Client: The target is PTS sugar transporter subunit IIA from Lactobacillaceae, or possibly one domain of it: MLKLLKKKEKVLPIVSPVSGTYIELKDISDNVFASGAMGEGFAVLPTSEEILSPVKGKVTSIFPTKHAISIKSDLGPEILVHLGVDTVELEGKPFEQLIQENTKVNIGQPIMKMDIEKVKEMGKSTEVIVVLPGMDLLVNDSLKELSAGDEIGTITVSEDE

The starting design is a 63-residue minibinder: MKKLTWKEYKKEKKEIKEEVKEILKEYKGFSPKEQIKEVLSKINSNNILKRLIIKDLVKEFLK

Predicted complex (target, then binder):
Amino acid sequence: MLKLLKKKEKVLPIVSPVSGTYIELKDISDNVFASGAMGEGFAVLPTSEEILSPVKGKVTSIFPTKHAISIKSDLGPEILVHLGVDTVELEGKPFEQLIQENTKVNIGQPIMKMDIEKVKEMGKSTEVIVVLPGMDLLVNDSLKELSAGDEIGTITVSEDE
Amino acid sequence: MKKLTWKEYKKEKKEIKEEVKEILKEYKGFSPKEQIKEVLSKINSNNILKRLIIKDLVKEFLK
Repeated sequence: MLKLLKKKEKVLPIVSPVSGTYIELKDISDNVFASGAMGEGFAVLPTSEEILSPVKGKVTSIFPTKHAISIKSDLGPEILVHLGVDTVELEGKPFEQLIQENTKVNIGQPIMKMDIEKVKEMGKSTEVIVVLPGMDLLVNDSLKELSAGDEIGTITVSEDE
Repeated sequence: MKKLTWKEYKKEKKEIKEEVKEILKEYKGFSPKEQIKEVLSKINSNNILKRLIIKDLVKEFLK
């Protein structure tokens, strides 16, 4: 009977991808995200246009419409950075890609630029949403107004026993 | 190295659309939150892009 020793999981920081107002998962203006069905997470109502990687890892996929980016964290699981709500419908128009797929990314490194004014003109909300399926998120107390790159908290992967 | 193209996105969405539709029939009368949870649980995908496609489909069906 062989019991594989699992690598002890580490705690890694997660930062705000933008400057703006912190939004708890339950208060996100998309019911699917707010329900937790896409995993733990948070959002930021942005006041800045450069979107930073909230984690150290590797950009694995950028949707053809550029409104969603997946990043494989250094812990292994992927996270999703979703730009605005229902913004797949904008066909990429407000987004400028700053990094290529399959590229290593440092925490706080720019990955996308979102034209906030354009998103609003096209009739969509601008919340920058971060979700972490398969991971636990520990959020710092009393988050409110954030600068891009400010620490939100820490992330871990659930261990099997 | 896999790249998610617009054609591949549409193909994946089309392939799972009928499954999502059938699951939602089983949960008629449940709250939207419960319906979403049940669809994601029954399809049981760890792929974050597939989960986002499922979310988009559920929103379309509940409109």

Where do they meet?

Consultant: Binder helix 3 sets I48, L49 and L52 against a largely hydrophobic target patch around F63 and L80, while its K55 and K59 form salt bridges with the target's D30. Helix 2 lies along the target's V32, S35 and A37, and the N-terminal loop and helix 1 cover target residues F63 to T65. All structures and outcomes here are computed, each effect being judged from a predicted interface without laboratory measurement.

Client: What does P32E/L49M/R51M do?

Consultant: The modelled interaction gets stronger, and this mutant becomes the parent sequence. In helix 3, M49 keeps leucine's contacts with the target's S61 and F63 and extends to A68, I69 and S70, as suits a longer, flexible side chain. M51 stays against target M38 but gives up arginine's hydrogen bond to the A37 backbone. In helix 2, E32 adds a hydrogen bond to target N31. No single substitution can take the credit.

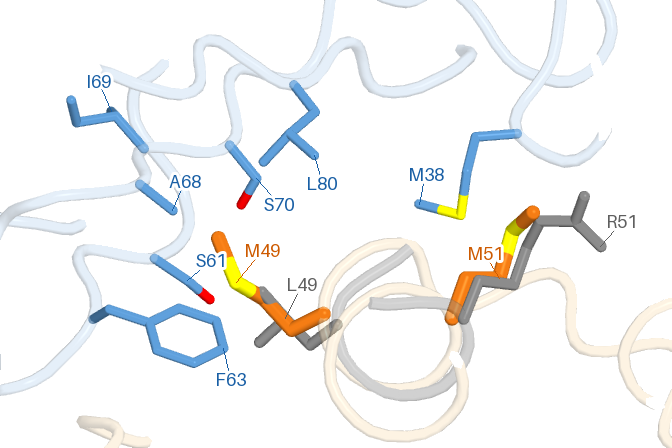
L49M and R51M near target M38, S61, F63 and S70, with old side chains gray, new ones orange and target residues blue. Throughout, dashed lines are the polar contacts of just the one model drawn; a bond that most other predictions lack is treated as absent in the text.

Client: And K55N, in helix 3?

Consultant: Predicted binding is weaker, so K55 stays. Lysine pairs its charge with the target's D30 and lays its carbon chain against V32 and F33. Short, neutral asparagine is probably poor at both jobs, although the mutant cannot be placed reliably enough to show what is lost.

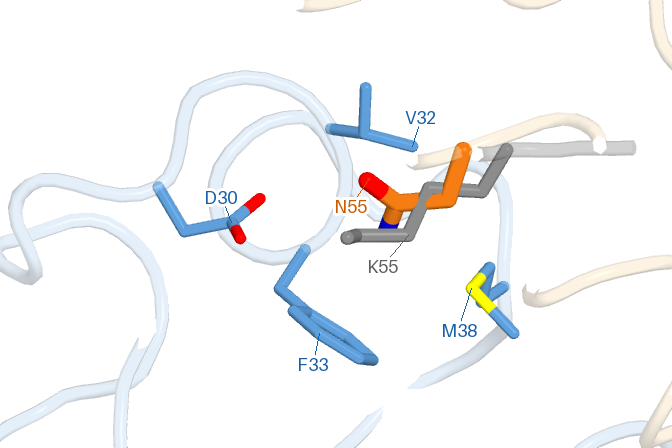
K55N with target D30, V32, F33 and M38.

Client: How does M1N/L40Y/L52F fare?

Consultant: It is predicted to bind about as well, and the parent sequence stands. Y40 in helix 2 spreads from the target's A37 onto V32 and M38, and F52 adds target F33, M38 and A68. Meanwhile, the binder's first residue lets go of target N102, and its M49 loses target I69 and S70. Gains and losses may cancel.

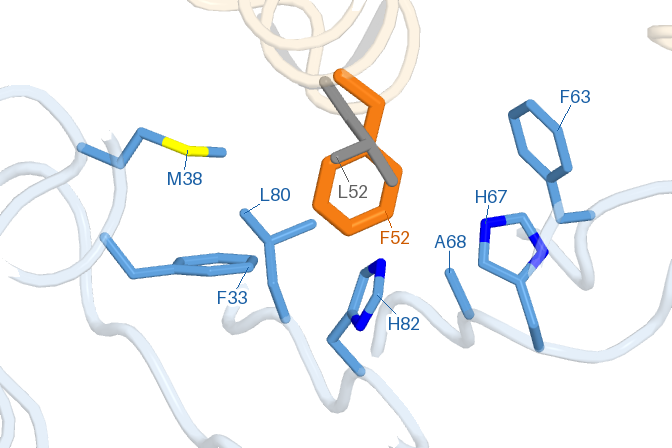
L52F among target F33, M38, F63, L80 and H82.

Client: What about L4A/E32W/I48N/M51L?

Consultant: The modelled interface deteriorates sharply, with no dependable pose, and the mutant is dropped. In the parent sequence, L4 touches the target's F63 and P64, E32 bonds to N31, M51 meets M38, and I48 nestles against E78, I79, L80 and P133. Polar asparagine in that mostly greasy spot is a plausible culprit, but the other substitutions could contribute.

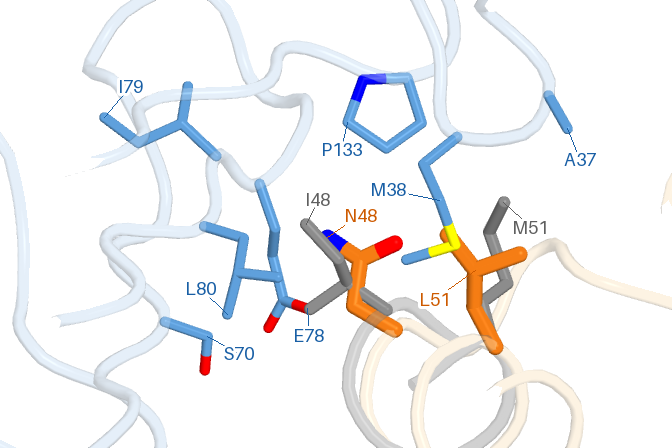
I48N and M51L laid onto the parent's pose, near target M38, E78, L80 and P133.

Client: What happens with L40F?

Consultant: Predicted binding is much stronger, making this the new parent sequence. Leucine reaches only the target's A37, whereas the phenyl ring also covers V32 and M38. Nearby, binder I36 gains target N31 and S35, and binder K55 gains M38. The broad ring probably fills out this hydrophobic surface. Tyrosine reaches the same residues without a net gain, but its companion substitutions cloud the comparison.

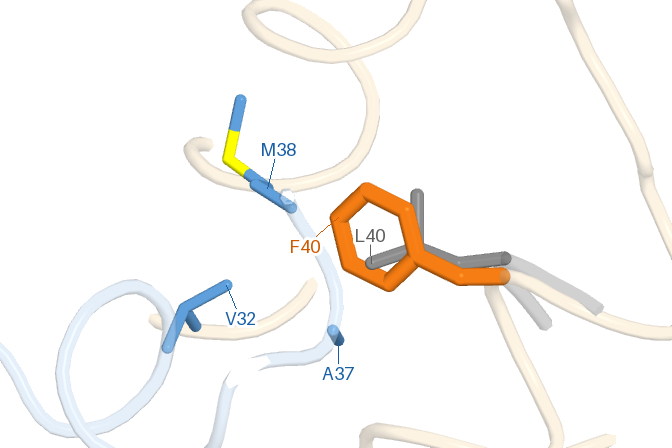
L40F beside target V32, A37 and M38.

Client: What comes of W6M/E19D/K55S?

Consultant: The modelled interaction is essentially unchanged, so none is kept. In helix 1, M6 holds the target's P64 but loses T65 and V88, and position 19 has no steady contact either way. S55 retains only target V32, forfeiting the D30 salt bridge. That bridge is evidently dispensable here, so its loss is an incomplete explanation for K55N. The contacts do not reveal why serine is tolerated.

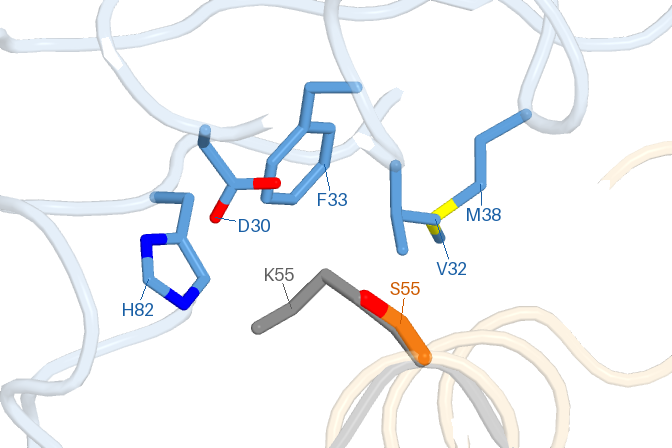
K55S near target D30, V32, F33 and M38.

Client: And L4F/Y9R/K55R/D56S?

Consultant: Predicted binding holds level, and the parent sequence is retained. R55 keeps lysine's contacts and adds a salt bridge to the target's D86. However, binder positions 4 and 9 both leave target F63, and positions 9 and 56 leave V88. The extra charge pairing may offset the lost packing.

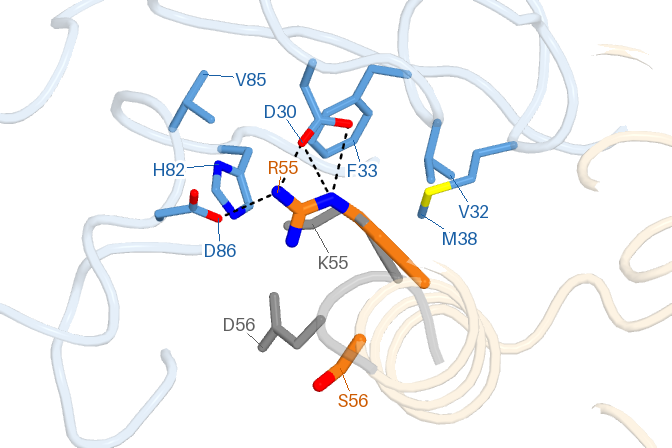
K55R and D56S near target D30, V32, V85 and D86.

Client: What does K37H do in helix 2?

Consultant: The mutant is predicted to bind much as before and is not adopted. Lysine only grazes target residues S35 to A37. Histidine settles against S35 and A37 and hydrogen-bonds to the S35 backbone, but a bond at the rim may be worth little more than the bonds to water it replaces.

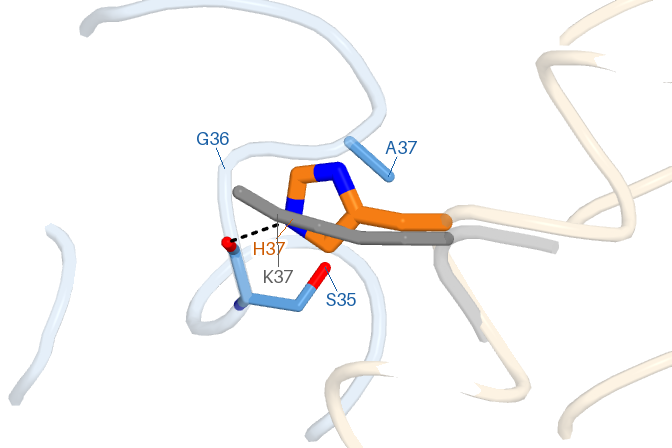
K37H alongside target S35, G36 and A37.

Client: How about K3R, in the N-terminal loop?

Consultant: There is no real change in the modelled interaction, so K3 remains. Lysine already touches the target's E101, and arginine turns that into a salt bridge. A charge pair on a presumably mobile, exposed tail seems to add little.

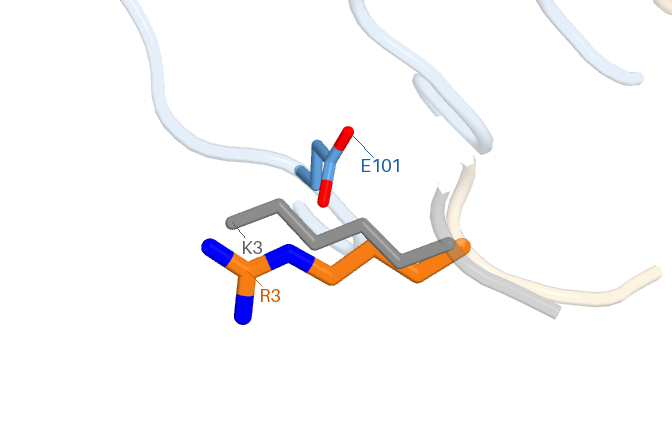
K3R next to target E101.

Client: And N46E?

Consultant: Predicted binding stays about the same, as does the parent sequence. This binder position lies in the loop before helix 3, and neither side chain has a steady partner on the target, so the new charge probably just faces water.

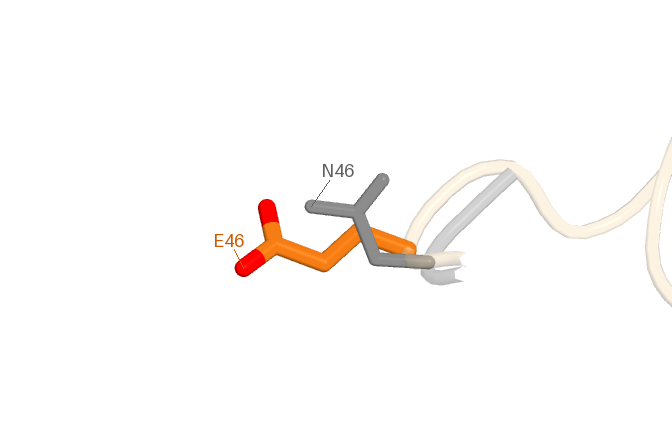
N46E, with no target residue close enough to be drawn.

Client: What is the result of L4Y/I16F/K50Q/D56I?

Consultant: The modelled interface improves, and all four enter the parent sequence. Where aspartate merely brushes the target's V88, I56 in helix 3 rests against both V88 and F63. Binder I53 also gains F63, and the I48 backbone hydrogen-bonds to target E78. Y4 trades leucine's F63 contact for a faint touch on target S61 and P64, while positions 16 and 50 make no steady contact. Replacing a charge with hydrocarbon beside F63 is the likeliest benefit, though it is not isolated.

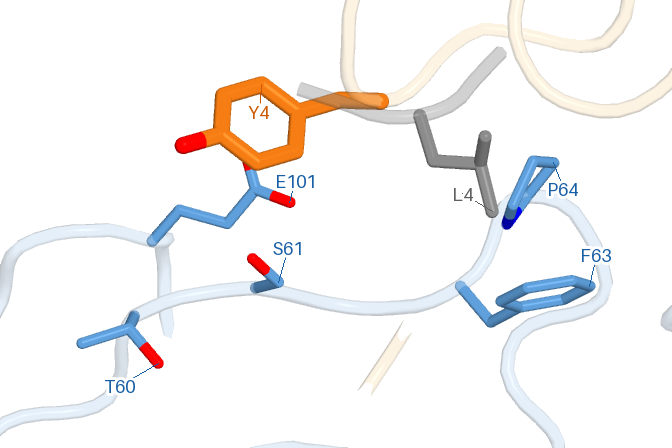
L4Y near target T60, S61, F63 and P64.

Client: What about Y4L/F30K/F40L/M49G?

Consultant: This mutant is predicted to bind far worse, has no trustworthy pose, and is discarded. F40L undoes the ring over the target's V32 and M38. M49G removes a side chain spanning target S61 to F63, I69, S70 and L80, and glycine may also loosen helix 3. Those look more consequential than the loop substitutions at 4 and 30, which have little or no target contact to lose.

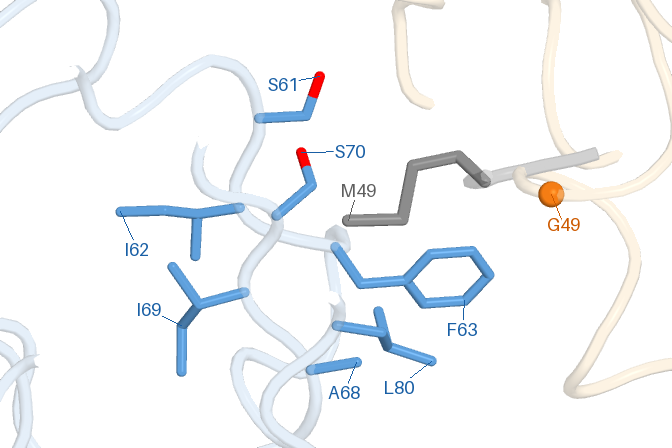
M49G laid onto the parent's pose, near target S61, F63, I69, S70 and L80.

Client: What does L52F do by itself?

Consultant: Predicted binding is much weaker, so leucine stays. L52 contacts only the target's F63, while the ring also reaches H67, A68, L80 and H82. Yet binder I53 and I56 both lose F63, and I56 loses V88, suggesting that the bulk displaces this stretch of helix 3. The earlier mutant containing F52 lacks I56, which may be why it fares differently.

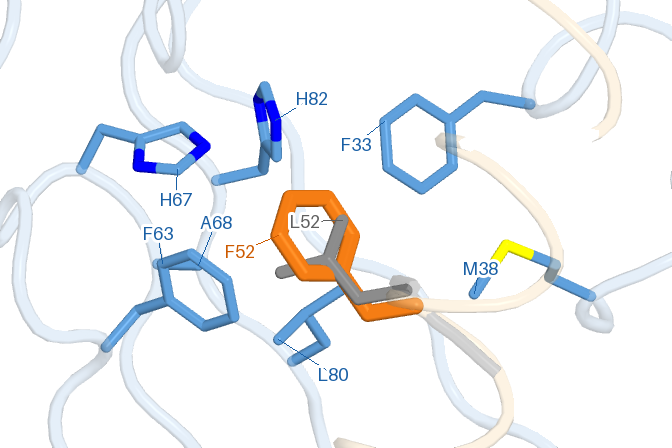
L52F among target F63, H67, A68, L80 and H82.

Client: And Y4I/E32D/I48V/K59A?

Consultant: The modelled interaction gets far weaker, leaving the pose uncertain and the parent sequence in place. Valine offers less bulk against the target's L80 and P133, aspartate has less reach toward N31, and alanine cannot make K59's salt bridges with target D30 and D86. Y4 has little contact to lose. These look like conservative trims in places, but their combined cost is large and cannot be apportioned.

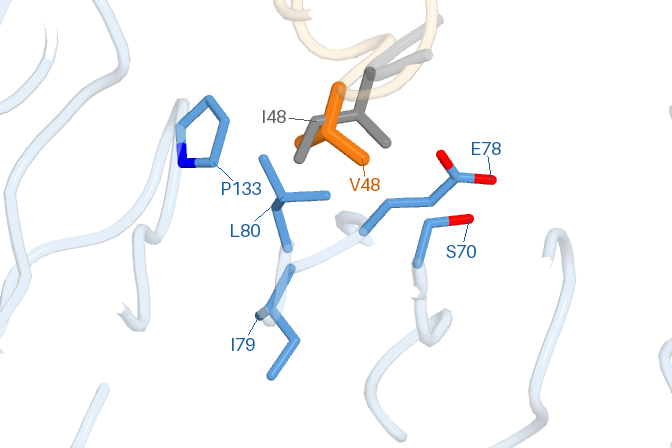
I48V near target S70, E78, I79, L80 and P133.

Client: How does Y4M/M49F/K59T/L62A turn out?

Consultant: The modelled interface deteriorates badly, and nothing carries forward. F49 keeps only the target's S61 and F63, perhaps because a rigid ring cannot follow methionine's path toward I69, S70 and L80. T59 loses the salt bridges to target D30 and D86, and A62 drops a faint touch on N31. Binder I48 also loses its backbone hydrogen bond. M4's firmer contact with target P64 does not compensate.

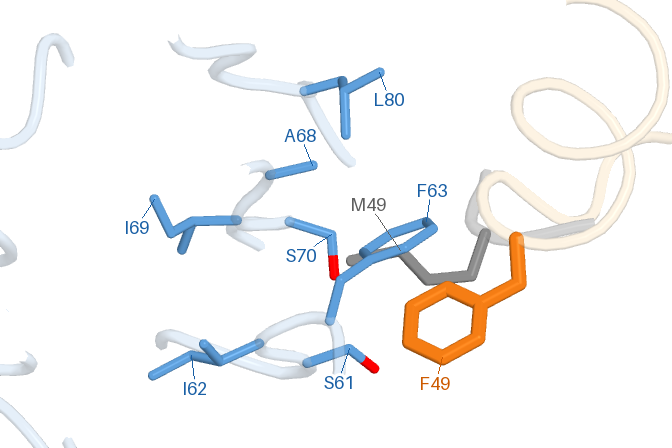
M49F near target S61, F63, I69, S70 and L80.

Client: What about K33P/M51I/L52M/L62I?

Consultant: Predicted binding is far weaker, and the parent sequence is kept. P33 loosens the contact with the target's S35, I51 holds M38 but loses P133, M52 adds H82, and I62 skims N31 just as leucine does. These modest shifts, with some gains elsewhere, hardly explain the drop. Proline might disturb helix 2, or position 52 may again be sensitive to shape.

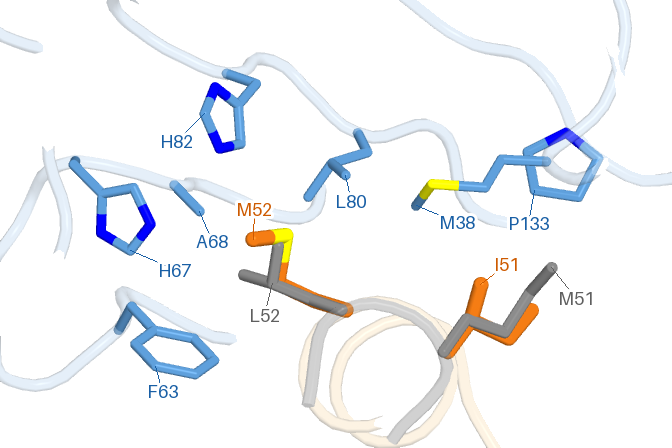
L52M and M51I near target M38, F63, H82 and P133.

Client: Which design is best overall, and what does this target want?

Consultant: The best carries L4Y/I16F/P32E/L40F/L49M/K50Q/R51M/D56I. It has a confidently modelled interface and is predicted to bind far better than the start: MKKYTWKEYKKEKKEFKEEVKEILKEYKGFSEKEQIKEVFSKINSNNIMQMLIIKILVKEFLK

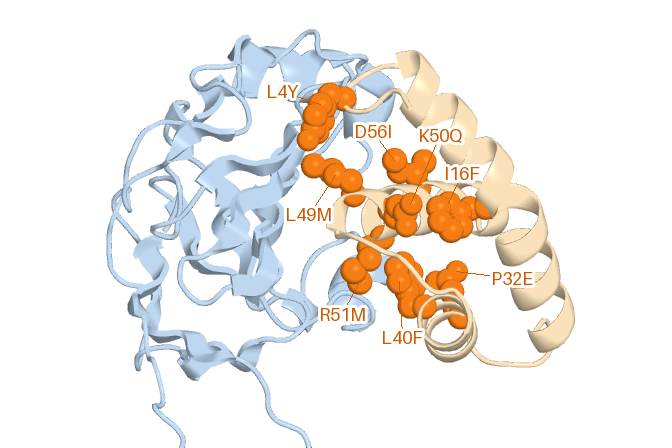
The final complex, with the target pale blue, the binder pale orange and side chains that differ from the start as orange spheres.

Consultant: The predictions favor well-fitted hydrophobic side chains on helices 2 and 3. The clearest case is phenylalanine at binder position 40, over the target's V32, A37 and M38. With less direct evidence, they favor I48 against target L80 and P133, flexible M49 reaching from F63 toward I69 and S70, M51 on M38, and I56 between F63 and V88. Position 52 suits leucine. Beside this core, they favor long, positive side chains at binder positions 55 and 59, facing the target's D30 and D86, although 55 also tolerates serine in one combination.

They argue against asparagine at 55 and against phenylalanine at 52 once I56 is present. Mutants that shrink 48 or 59, put glycine or a ring at 49, or place proline at 33 also fare poorly, always alongside other substitutions. Extra polar contacts at the rim, as at binder positions 3 and 37, bring no predicted gain, and a side chain that touches more of the target can still cost its neighbors their fit.